Researcher: A loop threonine on the nucleotide exchange factor GrpE sits where both helices of this minibinder meet the target.

The target is: MEAIIGIINQVHEVNQKLETKGDLINVSRNISRIKHHLEELGYTFHNPINEDYNDTRTDCEANIIGDFTEGKMYISKVIKPIIFTETNNAPNIIQKAVVIVEQKPE

The starting binder is: SRRNGPKTPEELAAERRYRELAPPKTQAMLMLILLVQKLRRFKRKNPNDQGAIRAAKREFRRQYKINSKKYGAAIDRVDAQRARLAAIRAAN

Here is the predicted structure of the unmutated complex.
């Protein structure tokens, strides 16, 4: 299991680099196929970038930037994705996402 | 400066209930993600079986509707409990 988690975390990092720098060498299809193989092995991962955040989420380990006042918060950066399996027709979280959380603009 | 005094038993109970409502909300959301992925995977594996795809789409819509209602209900319960906790804190 730890090796699979490590593979998934590296796939996440590659996807972030492709988003930032573009797919200059045309490898997005290979990454997508790796994701599909991981799903066939029973591992789902989800990048919660830009999603709303509050303390009722149990799928994230949050690092909050700024003072806690009023306003809505969102996930501004995702260091590690949510990794989960399905057991007895229910999600089973095996890695919480590691995220940075900021107050929404406006 | 000191923190505020110790929480009342009422506040502690409300905080505990709030924490109890959070996991069902997250579970319902992750299940919606799994349902979408299951349908996409089925279509990839059976691209030329239109009857099977139609049946899979029907089952997906059924399960997605059930889970979307469950997620909405979980949000409503969390929001209601958050309001109760805020009222308790204001009274203390």
């Amino acid at each position: 299991m730890e090796a699979i988690i490590g593979i998934i975390n590296q796939v996440h990092e590659v996807n972030q680099k492709l988003e930032t720098k573009g797919d200059l060498i045309n490898v997005s299809r290979n990454i997508s196929r790796i994701k599909h193989h991981l799903e066939e092995l029973g591992y789902t991962f989800h990048n919660p970038i830009n999603e709303d955040y509050n303390d009722t989420r149990t799928d994230c380990e949050a690092n909050i930037i700024g003072d806690f006042t009023e306003g809505k918060m969102y996930i501004s950066k995702v260091i590690k994705p949510i990794i989960f399996t399905e057991t007895n027709n229910a999600p089973n979280i095996i890695q919480k996402a590691v995220v940075i959380v900021e107050q929404k603009p406006e | 400066s000191r923190r505020n005094g110790p929480k009342t038993p009422e506040e502690l109970a409300a905080e505990r209930r709030y924490r109890e409502l959070a996991p069902p909300k997250t579970q319902a959301m992750l299940m919606l993600i799994l349902l979408v992925q299951k349908l996409r995977r089925f279509k990839r594996k059976n691209p030329n079986d239109q009857g099977a795809i139609r049946a899979a789409k029907r089952e997906f819509r059924r399960q997605y509707k059930i889970n979307s209602k469950k997620y909405g209900a979980a949000i409503d319960r969390v929001d209601a409990q958050r309001a109760r906790l805020a009222a308790i804190r204001a009274a203390n």

How do they fit together?

Modeller: That threonine, target Thr56, touches binder Tyr18, Ala22, Lys25 and Val78. The binder's first helix continues across hydrophobic target residues Phe84, Pro91 and Ile93 toward acidic Glu39 and Glu40. All structures and binding outcomes here are computed predictions, not measurements.

Researcher: What does Ala22→Ile/Met31→Arg do to the binder?

Modeller: It is predicted to bind far worse. Ala22 rests against target Thr56 and Met31 against target Pro91, but the variant cannot be placed reliably. Crowding or a charge on a nonpolar surface could be responsible.

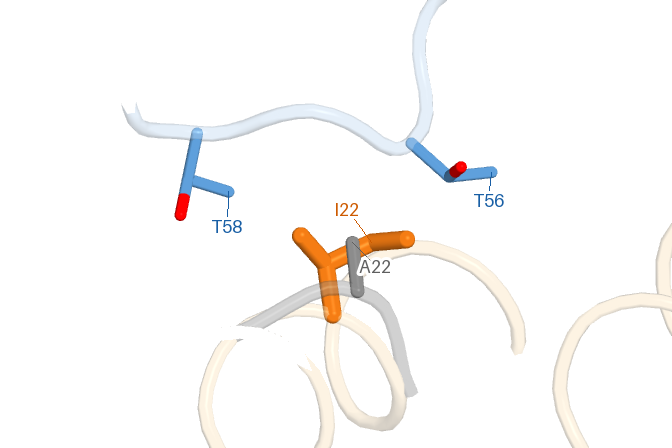
Ala22→Ile overlaid on the earlier pose near target Thr56 and Thr58, with the old side chain gray, the new orange and target residues blue. Only one of the repeated predictions is pictured each time, with dashes for its possible hydrogen bonds; the description keeps to bonds found in a majority of the models.

Researcher: And Ala52→Ile, in the second helix?

Modeller: It ranks far lower than the start. Ala52 has no steady target contact and the variant's placement is uncertain, so contacts offer no explanation.

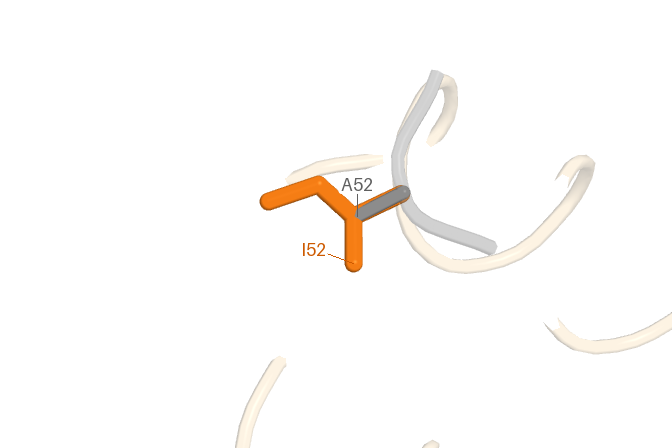
Ala52→Ile overlaid on the earlier pose, with no target residue nearby.

Researcher: What about Met29→Ile/Arg44→Gln?

Modeller: Predicted affinity decreases sharply, and no dependable pose emerges. Met29 only grazes target Arg57 and Asp59, while Arg44 lies against target His36 and forms a salt bridge with Glu39. Losing that charge may matter, though neither replacement is isolated.

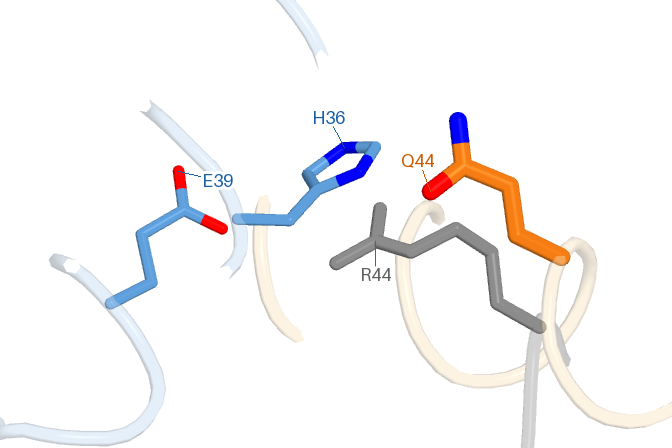
Arg44→Gln beside target His36 and Glu39.

Researcher: How does Met29→Arg/Gln37→Arg/Phe42→Val fare?

Modeller: It comes out ahead in the prediction and becomes the current lead. Arg29 pairs with target Asp59. Where Gln37 touches target Glu39 and hydrogen-bonds to Thr44, Arg37 makes a salt bridge with Glu39, lies against Thr44 and bonds to the Phe45 backbone. Position 42 stays out of contact.

Pairing with these acids plausibly outweighs repulsion from target Lys35 and Arg57, and the contacts that binder Arg41 and Arg44 lose, but no single replacement can take the credit.

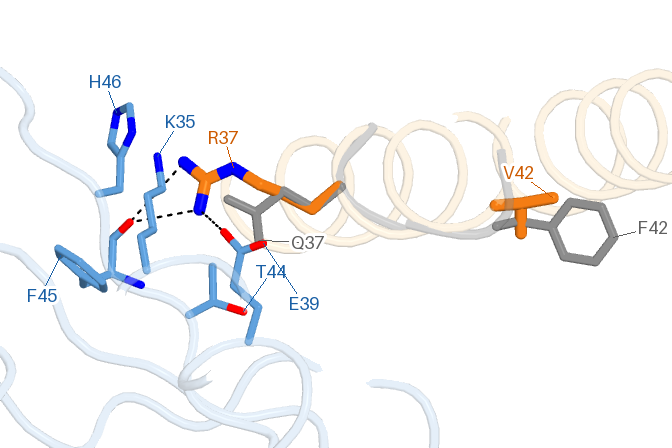
Gln37→Arg/Phe42→Val with target Lys35, Glu39, Thr44 and Phe45.

Researcher: From that lead, what follows Arg44→Leu?

Modeller: A weaker binder is expected. Both side chains touch target His36, while binder Met31 loses its contact with target Asn89. Arginine may suit the acidic surroundings better, even without a salt bridge in this lead.

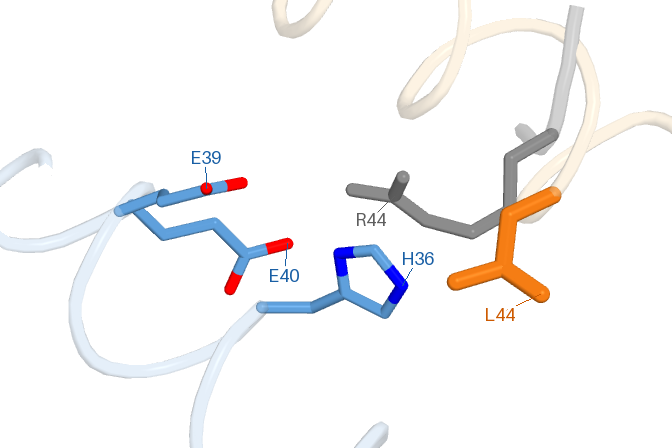
Arg44→Leu near target His36, Glu39 and Glu40.

Researcher: And Arg3→Met, in the opening loop?

Modeller: The ranking is about the same, so the lead stays. The side chain trades target Phe68 for Thr69, outside the main site.

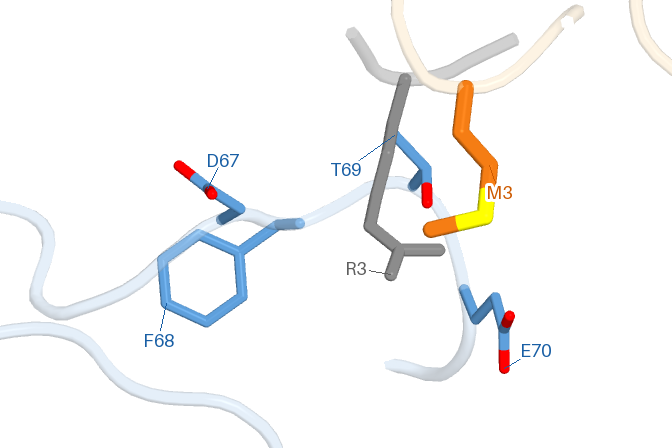
Arg3→Met beside target Phe68 and Thr69.

Researcher: What happens with Pro23→Asp, in the first helix?

Modeller: Predicted affinity increases, making this the current lead. Aspartate keeps proline's packing against target Thr58 and adds a hydrogen bond. Binder Tyr18 and Lys25 regain hydrogen bonds to target Asp55 and Thr56, although binder Arg29 and Met31 lose target Asp59 and Asn89. Removing a proline may also help the helix settle against this loop.

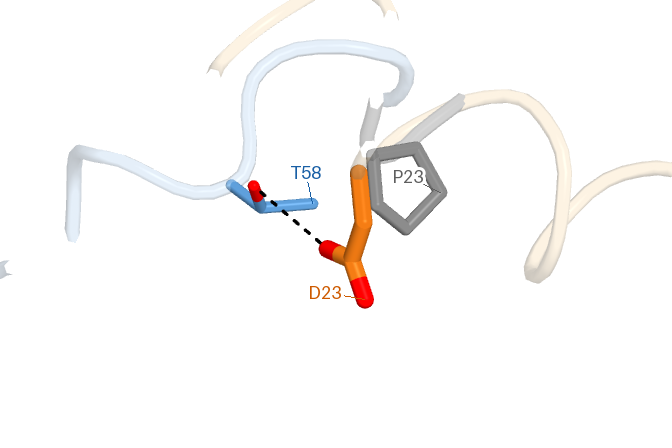
Pro23→Asp beside target Thr58.

Researcher: What about Asn48→Gly, between the helices?

Modeller: It comes out behind in the prediction. Neither residue holds a target contact, but binder Lys25 and Gln27 lose hydrogen bonds to target Thr56 and Pro91, despite gains elsewhere. A looser connecting loop is one possible cause.

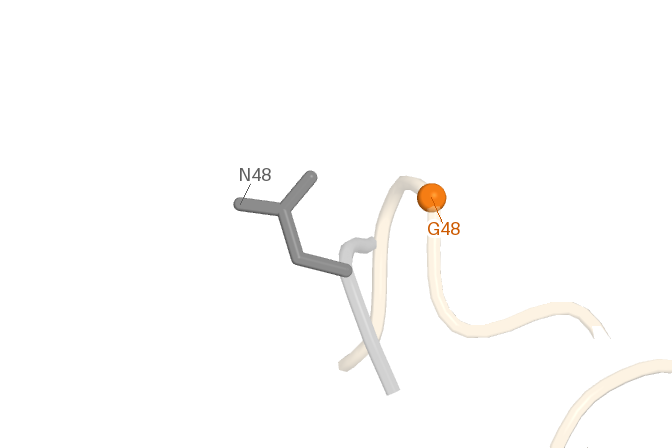
Asn48→Gly, with no target residue nearby.

Researcher: And Gln27→Trp/Arg29→Lys?

Modeller: That pair is predicted to bind far worse. Tryptophan lies against target Pro91 and Ile93 but lacks glutamine's bond to the Pro91 backbone. Lysine preserves the salt bridge Arg29 now makes with target Glu51, though close to positive Arg57. Binder Asp23 and Thr26 stop packing against target Thr58, suggesting a disturbed fit along the loop.

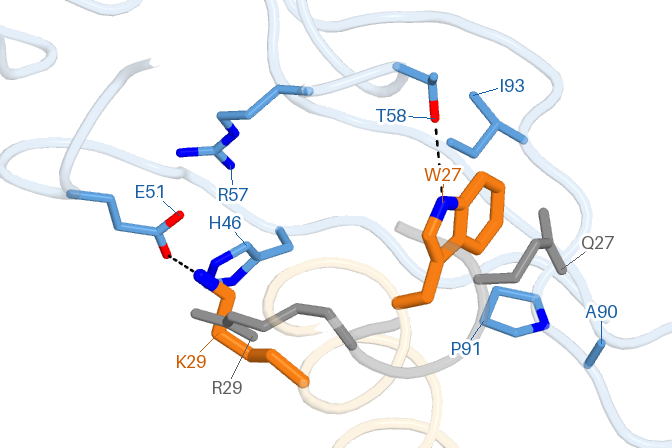
Gln27→Trp/Arg29→Lys with target Glu51, Arg57, Pro91 and Ile93.

Researcher: How does Tyr18→Leu/Asp23→Leu compare?

Modeller: Predicted affinity is essentially unchanged, and the lead is kept. Hydrogen bonds to target Asp55 and Thr58 disappear, but the leucines still cover target Thr56 and Thr58, and binder Arg82 also reaches Thr56. Packing may compensate for those polar bonds.

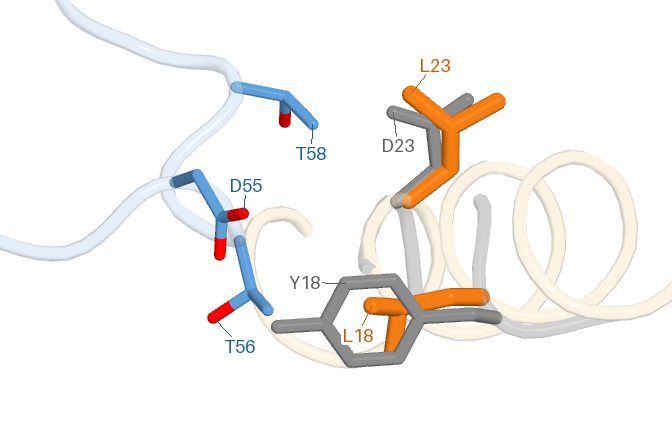
Tyr18→Leu/Asp23→Leu beside target Asp55, Thr56 and Thr58.

Researcher: What does the trial of Arg29→Pro/Arg37→Phe show?

Modeller: It ranks far lower. Proline loses the salt bridge to target Glu51 and may distort the helix. Phenylalanine touches target Glu39 but supplies neither arginine's charge nor its bond to the target's Phe45 backbone. Either replacement could account for the drop.

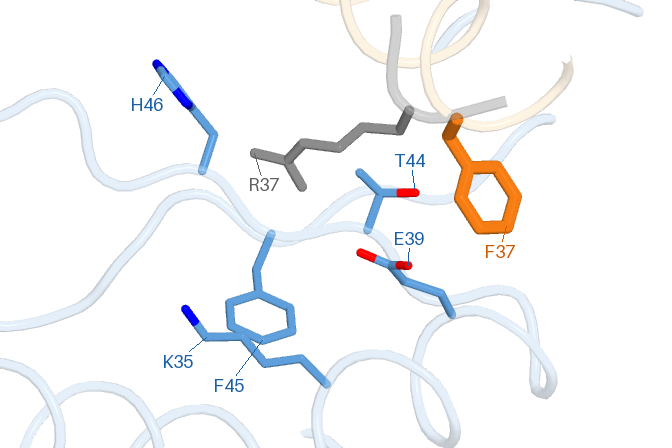
Arg37→Phe near target Glu39, Thr44 and Phe45.

Researcher: And Asp23→Val/Leu34→His/Tyr64→Trp?

Modeller: This is expected to be a weaker binder. Valine only brushes target Thr58, and position 64 makes no steady contact either way. Histidine hydrogen-bonds to target Glu86 but gives up leucine's packing against Thr44, Phe84 and Pro91, while binder Lys38 loses its bridge to Glu86. Reduced hydrophobic cover may contribute.

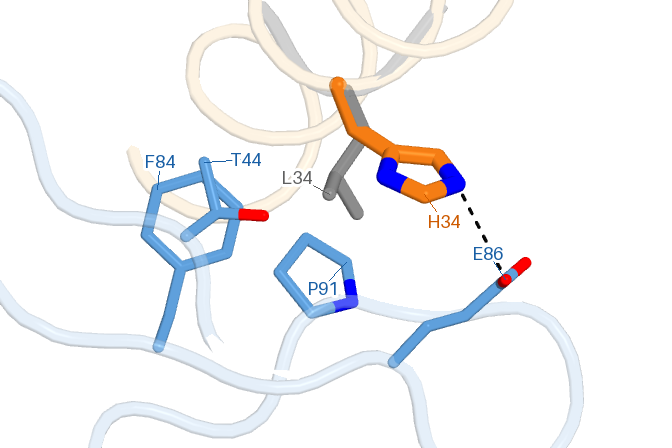
Leu34→His among target Thr44, Phe84, Glu86 and Pro91.

Researcher: What about Thr26→Tyr?

Modeller: Predicted affinity decreases. Threonine hydrogen-bonds to the side chain and backbone of target Thr58 and touches Asp59; tyrosine instead leans on target Arg57. Binder Tyr18 and Lys25 lose their hydrogen bonds too, so the ring is probably too large here.

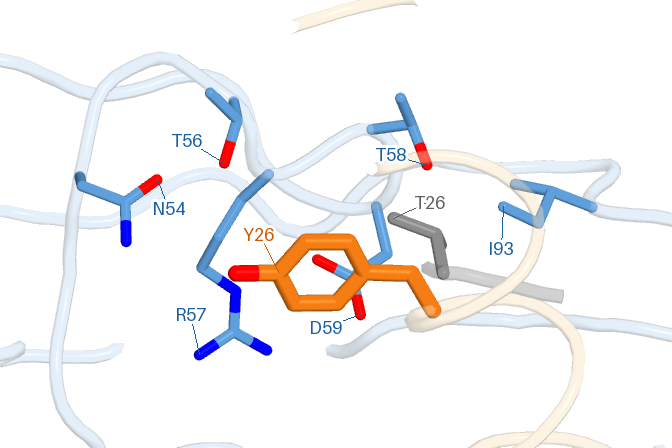
Thr26→Tyr beside target Thr56, Arg57, Thr58 and Asp59.

Researcher: And Tyr18→Ala?

Modeller: It falls far behind in the prediction. Alanine reaches neither target Asp55 nor Thr56, and binder Ala22 and Lys25 also let go of Thr56. Since leucine is tolerated in the earlier pair, bulk seems more important than tyrosine's hydroxyl.

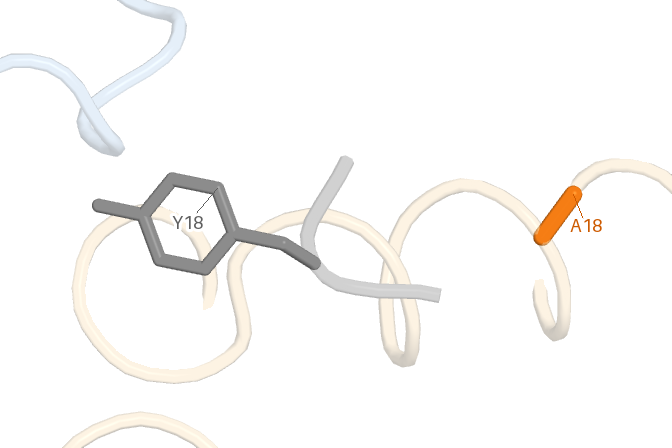
Tyr18→Ala, with the old binder overlaid on the new pose and no target residue nearby.

Researcher: How about Val78→Tyr, in the second helix?

Modeller: It is predicted to bind worse. Both residues touch target Thr56, but binder Tyr18 and Lys25 lose their bonds to target Asp55 and Thr56. The larger ring may displace that loop.

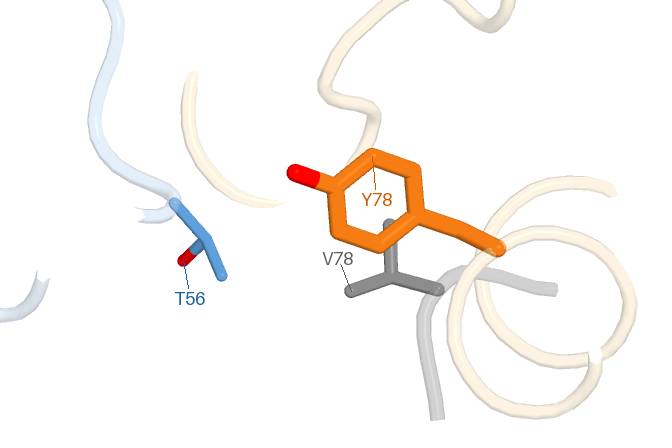
Val78→Tyr beside target Thr56, with the old binder overlaid on the new pose.

Researcher: What does Arg17→Lys do?

Modeller: It ranks lower. Neither side chain steadily contacts the target. Salt bridges shuffle elsewhere and binder Lys25 loses target Thr56, but the link to this replacement is unclear.

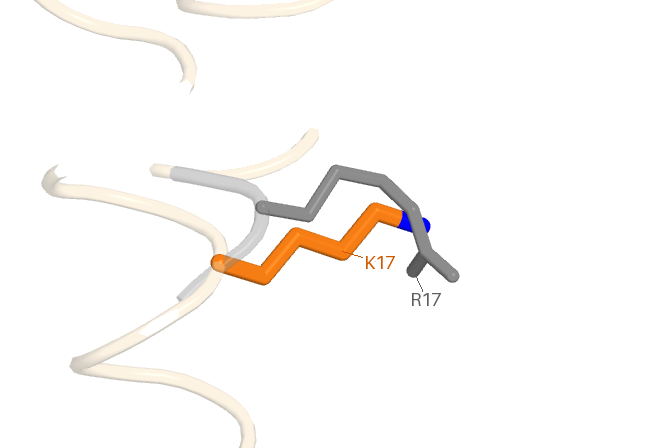
Arg17→Lys, with no target residue nearby.

Researcher: And Pro24→Lys/Ala28→Arg?

Modeller: This is expected to be a stronger binder and becomes the current lead. Neither position has a steady target contact before or after, and binder Gln27 and Arg82 lose contacts with target Pro91 and Asp55, so contacts do not explain the gain. A more regular helix or added positive charge near an acidic surface might.

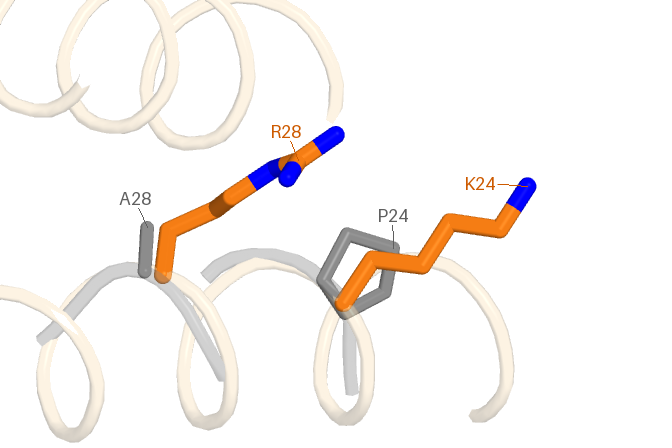
Pro24→Lys/Ala28→Arg, with no target residue nearby.

Researcher: Which design is best overall?

Modeller: That lead, which carries Pro23→Asp/Pro24→Lys/Ala28→Arg/Met29→Arg/Gln37→Arg/Phe42→Val. It is predicted to bind far better than the start, with a confidently modelled interface.

Its sequence is: SRRNGPKTPEELAAERRYRELADKKTQRRLMLILLVRKLRRVKRKNPNDQGAIRAAKREFRRQYKINSKKYGAAIDRVDAQRARLAAIRAAN

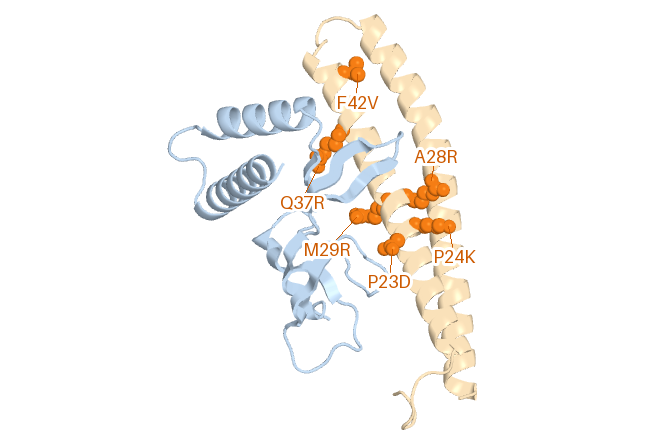
The final complex, with the target pale blue, the binder pale orange and side chains that differ from the start as orange spheres.

Researcher: What does this target want from a binder?

Modeller: Along the target loop from Asp55 to Asp59, the predictions favor a substantial side chain at binder position 18, aspartate over proline at 23, and compact residues such as Thr26 and Val78. In the middle, they favor nonpolar cover of target Phe84, Pro91 and Ile93, supplied by binder Leu30, Met31, Ile33 and Leu34.

Around that patch they favor positive charge: binder Arg29 meets target Glu51, Arg37 and Arg44 meet Glu39, Lys38 meets Glu86, and Lys45 meets Glu40. Most of these nonpolar and charged roles rest on modelled contacts or combined replacements. The predictions argue against large rings at binder positions 26 and 78, alanine at 18, removing the charge at 44 and, less certainly, prolines in the middle of the binding helix.